XerC is a bacterial tyrosine recombinase that helps separate chromosome dimers. The site considered here is a broad surface of helices and loops, where many arginines lie among patches of nonpolar side chains. The binder is a mostly helical, 94-residue miniprotein with an acidic tail.

Target sequence: MEERSALQPSPVEGEGIFAPDDHDAGRDDDFGPETYTAPDVRDAVAGWLAYLRDAHRYADNTLEAYERDSRQFLAHLAGKDARPVTLARLNALTPHDFRSFLADRRDDGAQSRSLSRTLSALRSLFRTLERTGALQNRSILAVALPKLPPRLPKPVTEAKAKEVVDEAALDGELSAHPWTGARNQAVLLLLYGSGLRISEALGLNRKDAPLGPRDVLRIRGKGGRERLAPVLPVAQTAIADYIEQCPHKLEPQGPLFVGVKGGRLNPRIVQLLLARLRTNLALPATATPHALRHSFATHLLSRGADLRVIQELLGHASLSTTQGYTAVDRDRLFQAYSKAHPRA

Starting binder: MTLEEYEEQLNLYGALLEEAGEKFKKASEELLEALQAFEENPSEETRKAVKKADNDFLKEYINHNWAKEDAEDQWDIIRDFEENGGDEEEEDEE

A model of the two together, with the target as the first chain:
């Protein structure tokens, strides 16, 4: 567990104290980043903003807000640590560190929109630093704005999960490109019935399509391990129907699932589809791809599906490879589990 | 479709991941307690308690990993958007 900076340099660059007193500092840049950042962070932040600007994905005022938000965050960390922020410090941040900063901003009267912008800026910074290899820290993934305390709705029922698949077909059939109805149905049946991630389903190539006697997929999971994912006859039928209706020629080495222009289907399109279906079917926002996978696995068990198939759909991580634990909790549990496995 | 909308979805996934992590931690602690009770007093009752806690632990472990996968997939989608932009504009018509 990491709760302190590995560095203790004096913040002697620039004007005296940049106090993190939560007034947003209103200062018009009398203090450069050198007051609260080490050279490695300073270079990384400059590179991040230049990269976003060169890509032209963001309006100028958004980039200005991102620069301001990142500066406030880094100053907050430097103030707490009493030293400039280093990449090593950023790499050691926990969800608590991000939540502490956001809580301080809210206590200073920052509005939800401002906090949302700040969280987006920080996510963008850490995504870019990961891409360039400067650090690898995804702890911000577990950080959310509590605009409303999350009162997560009840899980998706099996009946509703089936309605989602049926409605996805209808949604495409009523669109400007009706063949996408068959595509949408096939994709969701793979997510739902075979336990694939979006990236795994959309990464399939035409040559690997599970048609006819081919009812098993080889899926390369995280970490490079392969697994076998069984494909139900209903998904095979849906995939065949999609291939027949698709107006694009599906080259063997090219994507199985394509968008309207014929390129590999973007996961964004599946997310947008699910968002529309949640609205149309009055489903909770928690009707995510993994909720669909969970609902279908439960349905298969109730219909007497092979338990080994269900276990593969639910994942293969052993206790020795469990992620998301603290090191203390993991070691204690692993030892206890090894001594008294319930099947013994 | 917009970057702000993708960030809102990521925020939702973050909330779900946080909740799943807390449930997984609780299930882990309950399994450890059940294992300790079985060690101290091996019986059919404590063995059944371990089996139930083990099933709950496995369920919450899987839920936690899938919530993490959803958040990671969304993170990668946004990263790709930042690198490449809306190069799939025709797909917004779907």

All structures and binding effects described here come from computer prediction, and none from experiment. Each step makes several replacements in the working design, the best binder found up to that point, so an outcome belongs to the whole set.

The first step combines A15E, Y61E and E90D, and predicted affinity is about the same. Binder position 61, on the second helix, trades packing against target T322 for a hydrogen bond to target Q311. In the tail, D90 reaches the backbone of target G263, while binder E15 only grazes the surface. The gains and losses appear to cancel, and the starting binder remains the working design.

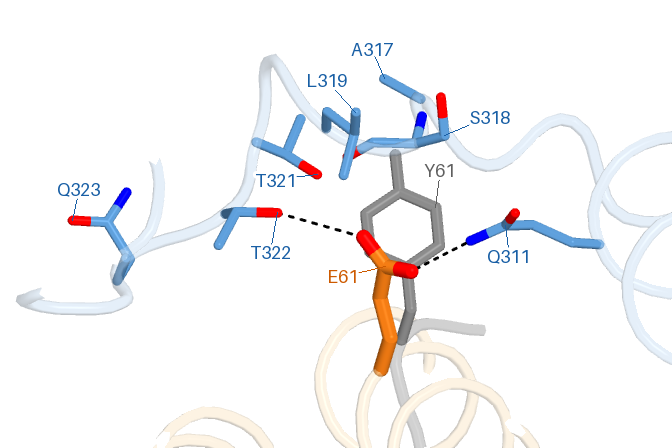
Y61E near target Q311 and T322, with the old side chain gray, the new one orange and target residues blue. Throughout, dashed lines are the polar contacts of just the one model drawn; the description keeps to bonds found in a majority of the models.

With L16W, S28N, L58I and W66M, the design is predicted to bind better. On the first helix, W16 keeps the leucine's contacts with target L152 and T286, adds P153 and H290, and hydrogen-bonds to the backbone of R151. Binder N28 gains a hydrogen bond to target R330, and I58 settles against target L307 and R308. Binder M66 retains target R293, H294 and L314 but gives up H290. Wider coverage may explain the gain, although the binder also shifts its pose. All four replacements are carried forward.

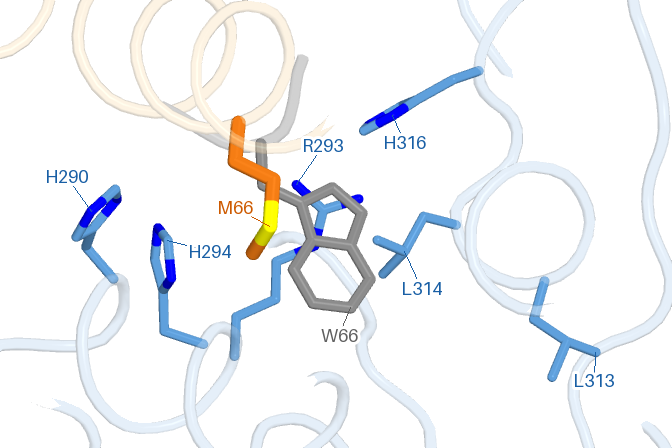
W66M among target H290, R293, H294 and L314.

Next come L35I, D80V and N84Y, and predicted affinity is much lower. Binder L35 lay against target R330, L333, F334 and Y337; isoleucine, which branches closer to the backbone, holds none of them steadily. Valine at 80 loses the aspartate's hydrogen bond to target N266 and salt bridge with R268. A backbone hydrogen bond from Y84 to target R57 seems poor compensation, and the set is dropped.

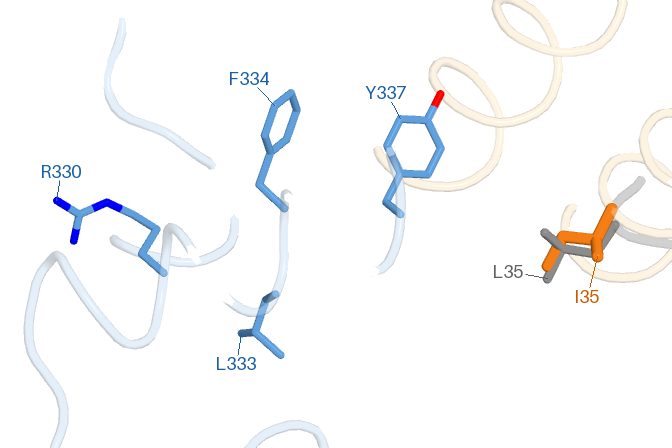
L35I beside target R330, L333, F334 and Y337.

The variant carrying R47Y, E69D and W75T comes out behind in the prediction. Binder W75, on the second helix, spreads its rings across target F126, R127, R138, I140 and L141, whereas threonine reaches only L141. This is the likeliest cost, since D69 preserves the glutamate's partners and Y47 still meets target Y337. The working design stays as it is.

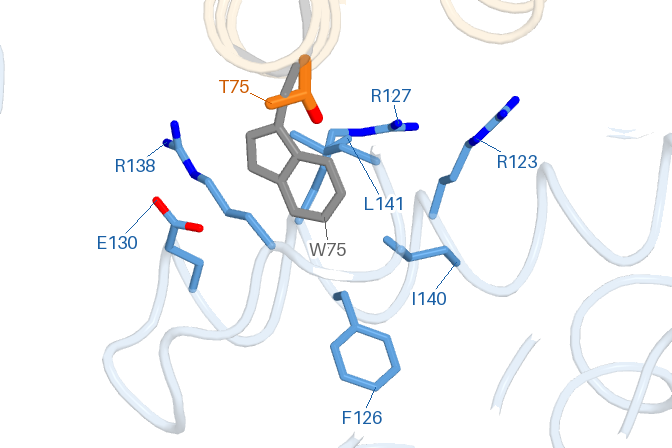
W75T with target F126, R127, R138, I140 and L141.

Pairing F57M with I77V has an essentially neutral predicted effect. Binder M57 keeps target L319 but lets go of R330, and the shorter V77 keeps target P267 and R268 but loses Q271. Both second-helix positions seem to tolerate a somewhat smaller nonpolar side chain, though neither replacement is adopted.

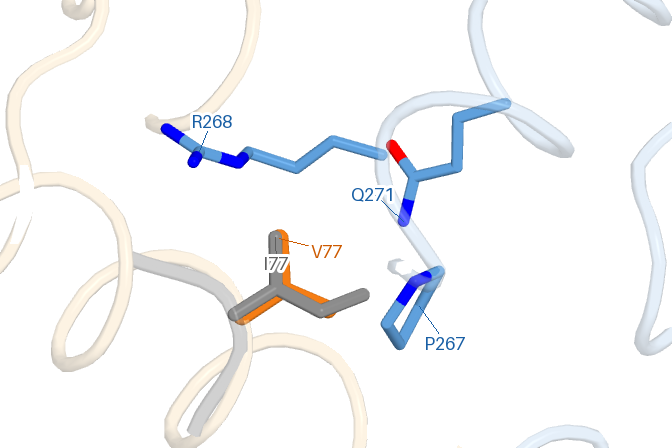
I77V beside target P267, R268 and Q271.

After E8Y, D73E and I77E, the design is predicted to bind far worse. No reliable arrangement of the complex emerges, so only the old contacts offer clues. Binder E8 and D73 formed salt bridges with target K147 and R197, respectively, and I77 rested on target P267, R268 and Q271. Removing one acid, lengthening another or charging a packing position could each be responsible. None is kept.

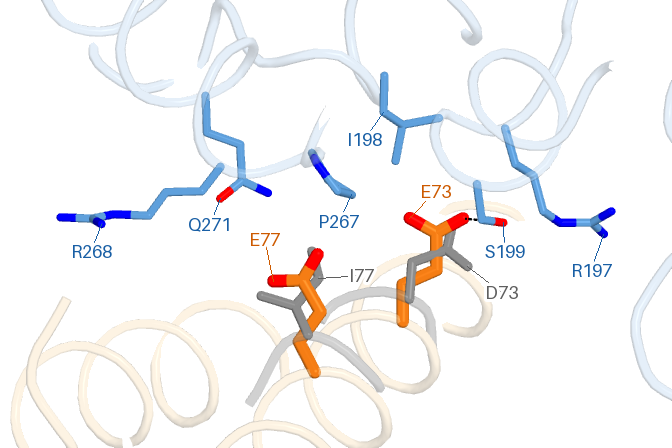
D73E and I77E with target R197, I198, S199, P267, R268 and Q271.

The next step joins Y61E to R79W, and the predicted effect is positive. Binder E61 gives up the tyrosine's bond to the backbone of target A317, but hydrogen-bonds to Q311 and stays against L319. Binder R79 had a salt bridge with target E130 yet sat near the like-charged R138; tryptophan removes that repulsion and lies along target E130 and R131. Y61E earlier belonged to a neutral set, which hints at a role for W79, but the backgrounds differ. Both enter the working design.

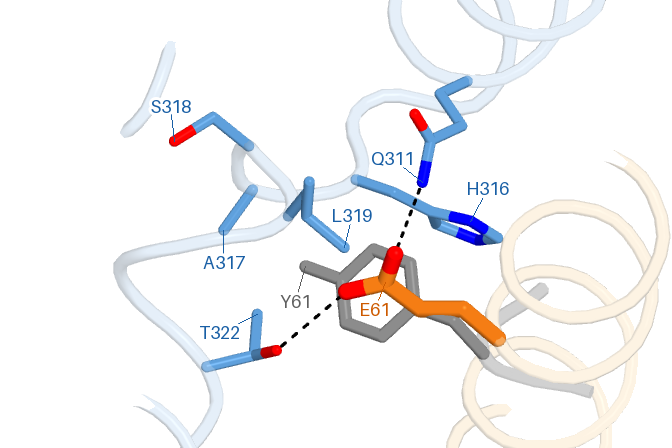
Y61E near target Q311, A317 and L319.

I58Y together with E72V is far inferior by the score. The binder can no longer be placed with confidence. Its I58 had fitted against target L307, R308 and Q311, where a tyrosine ring may be too bulky, and its E72 had a salt bridge with target R197 that valine cannot make. Either explanation is conjecture, and the pair is set aside.

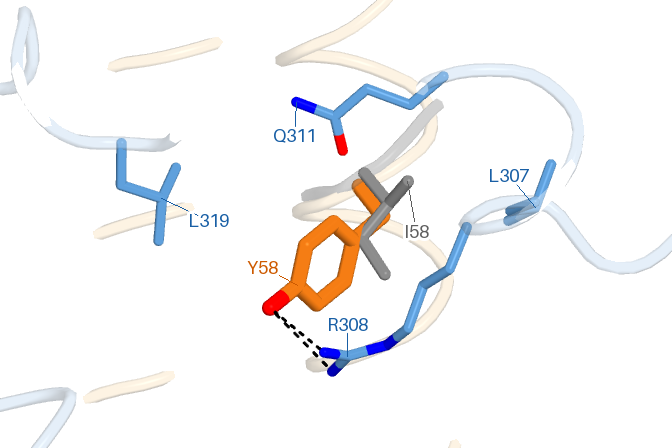
Binder replacement I58Y with target L307, R308, Q311 and L319.

With G14A, N63F and E91L, predicted affinity is higher. On the second helix, N63 scarcely reached target H294, while phenylalanine covers H294, A297 and L301, a largely nonpolar patch suited to an aromatic ring. Binder A14 and L91 make only glancing contacts. F63 is the most visible gain, but alanine may also steady the first helix, where nearby N11 acquires a hydrogen bond to target S116. All three are retained.

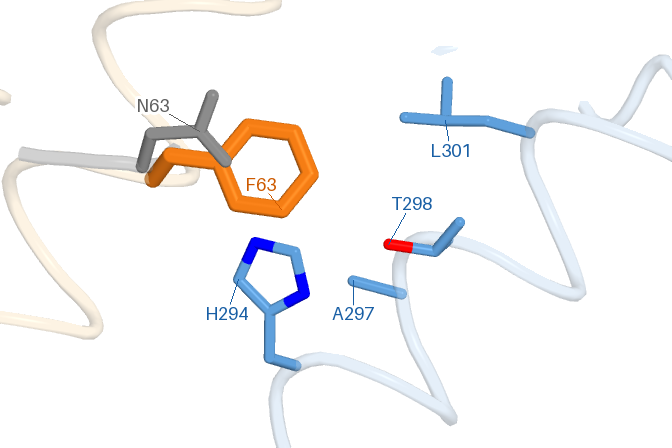
N63F beside target H294, A297, T298 and L301.

For N11Q, K59E and N84A, the predicted effect is negative. Binder N11 hydrogen-bonds to both target S116 and R123; the longer glutamine keeps only the R123 bond and leans on A144 and L145. Along the same helix, W16 loses its hold on target P153 and P155. These losses may outweigh the new contact of E59 with target L301, while position 84 remains marginal. The set is not kept.

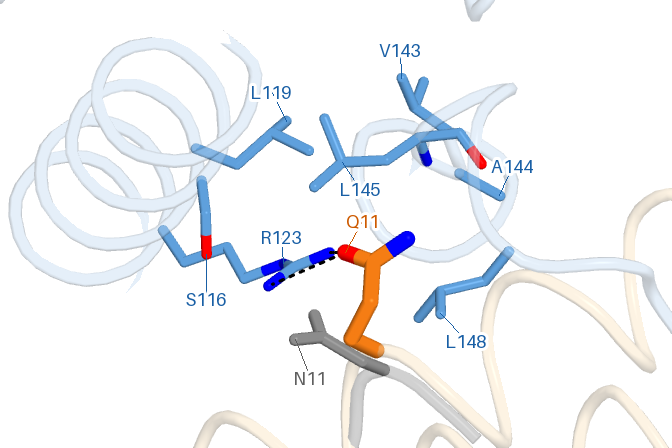
N11Q among target S116, R123, A144 and L145.

V50A and E90D together come out about level in the prediction. Alanine loses the valine's contact with target Y337, and aspartate loses the glutamate's salt bridge with target R268. Binder D92 meanwhile finds the backbone of target V260 and G262, suggesting that the tail can compensate by rearranging. The working design is unchanged.

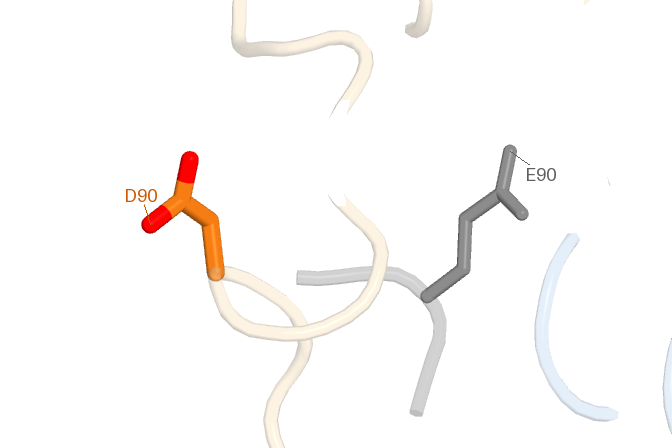
E90D, with the old binder laid onto the new pose and no target residue near enough to draw.

A step combining F24W, A67K, E69N and E82L falls far behind in the prediction. Binder N69 stays against target R197 but lacks the glutamate's salt bridge with R293 and hydrogen bond to H316. Leucine at 82 forfeits salt bridges with target R127 and R131. Although W24 adds target Q323 and K67 meets target H290, removing two acids and adding a base probably suits this arginine-rich surface poorly. All four are discarded.

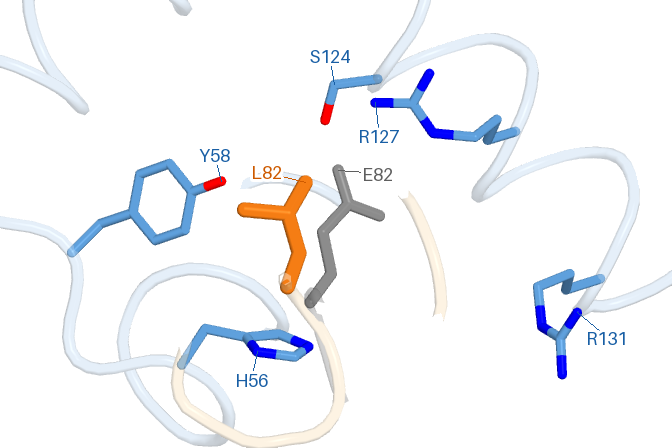
E82L near target H56, R127 and R131.

The design bearing L32Q, M66Q, E69F and D80T is predicted to bind much worse. Binder F69 lies against target R197, H316 and L319 but cannot pair with the charge of R293, and T80 loses target N266 and R268. Binder Q66 hydrogen-bonds to target R293 while abandoning the methionine's nonpolar partners, A297 and L314. A new bond from Q32 to target R332 apparently falls short of offsetting this, and the working design stands.

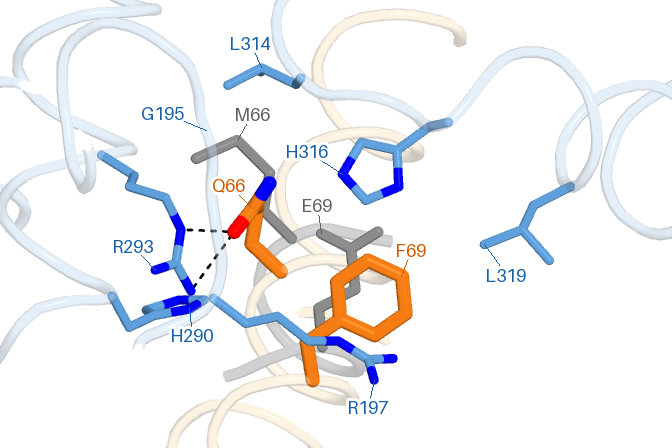
M66Q and E69F with target R197, R293, L314, H316 and L319.

D73L with I78Q gives lower predicted affinity. Binder D73 forms a salt bridge with target R197 and a hydrogen bond to S199. Leucine has a similar shape but can make neither, and simply touches target I198 and H290. Since Q78 rests on target R127 as the isoleucine did, position 73 is the more plausible cause. Neither replacement is adopted.

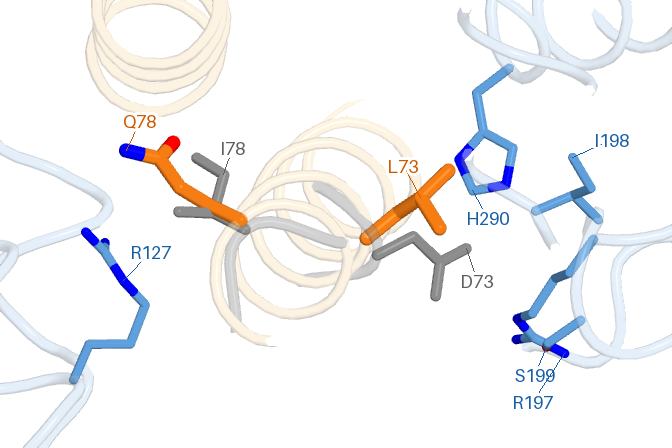
D73L and I78Q with target R127, R197, I198, S199 and H290.

The first-helix pair N11Q and Y13D is inferior by the score. Binder Q11 again keeps target R123 and loses S116. At 13, aspartate exchanges ring packing on target H290 for a hydrogen bond, and nearby W16 loses target P153 and T286. Both sets containing Q11 thus disturb W16, which may reflect a less well seated helix. The pair is dropped.

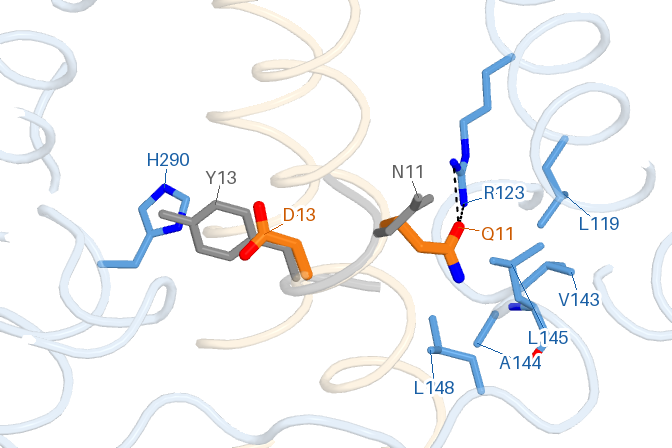
N11Q and Y13D with target R123, L145, L148 and H290.

With K59Q, E61D and E94V, the design is predicted to bind about as well as before. The shorter D61 remains against target L319 but loses the hydrogen bonds to its backbone and to Q311. Binder Q59 gains target L301, and the terminal residue has no lasting contact in either form. The bonds at 61 appear dispensable or compensated here, and the working design is left alone.

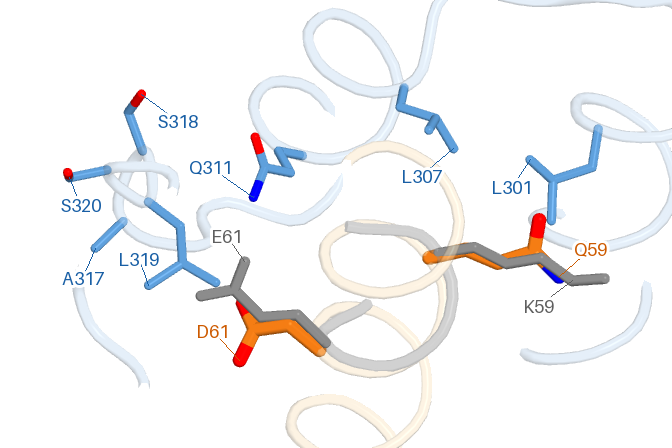
E61D and K59Q near target L301, Q311 and L319.

For E18W and D73L, the predicted effect is strongly negative. Binder L73 again loses target R197 and S199. On the first helix, W18 still touches target R99 but gives up the glutamate's salt bridge with it and the contact with A144. Breaking charge pairs on both long helices may explain why this set fares worse than the earlier one containing D73L. It is not kept.

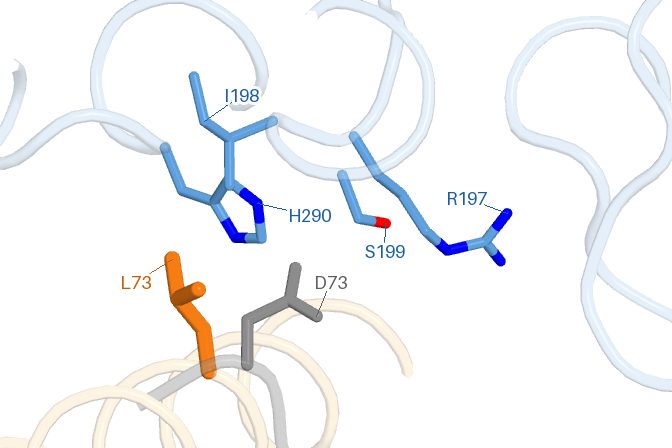
D73L beside target R197, I198, S199 and H290.

The best design overall carries G14A, L16W, S28N, L58I, Y61E, N63F, W66M, R79W and E91L. It is predicted to bind far better than the starting binder, and its interface is modelled with confidence.

Final binder: MTLEEYEEQLNLYAAWLEEAGEKFKKANEELLEALQAFEENPSEETRKAVKKADNDFIKEEIFHNMAKEDAEDQWDIIWDFEENGGDEEELDEE

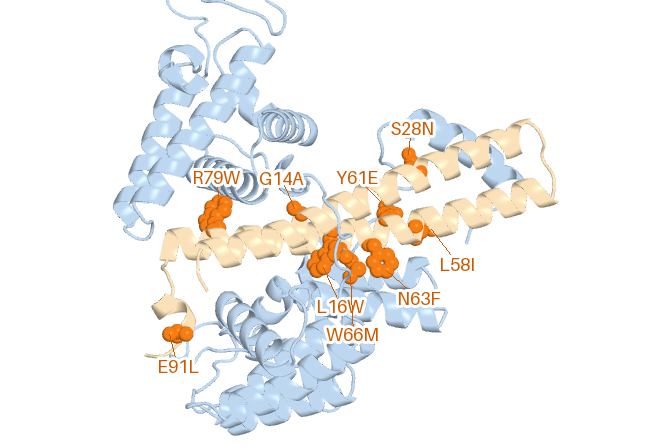
The whole final complex, with the target pale blue, the binder pale orange and side chains that differ from the start as orange spheres.

Against XerC, the predictions favor two long helices that present acids to the target's arginines. The main pairs are binder E69 with target R293, D73 with target R197, D80 with target R268, E82 with target R127 and R131, and E18 with target R99. A short amide at binder position 11 suits target S116 and R123. These preferences are inferred from grouped replacements, so the weight of any one position is uncertain.

Between the charges, the predictions favor fitted nonpolar side chains: binder W75 on the target patch around F126 and L141, W16 by target L152 and H290, F63 over target A297 and L301, and W79 along target E130 and R131. Nonaromatic ones serve elsewhere, with L35 at target L333 and Y337, I58 at target L307, and M66 at target L314. Binder positions 50, 57 and 61 and the tail appear more forgiving. The changes to avoid are neutralizing the main paired acids, even in exchange for new packing, shrinking W75, altering the branching at 35, and placing a large ring at 58 or a charge at 77.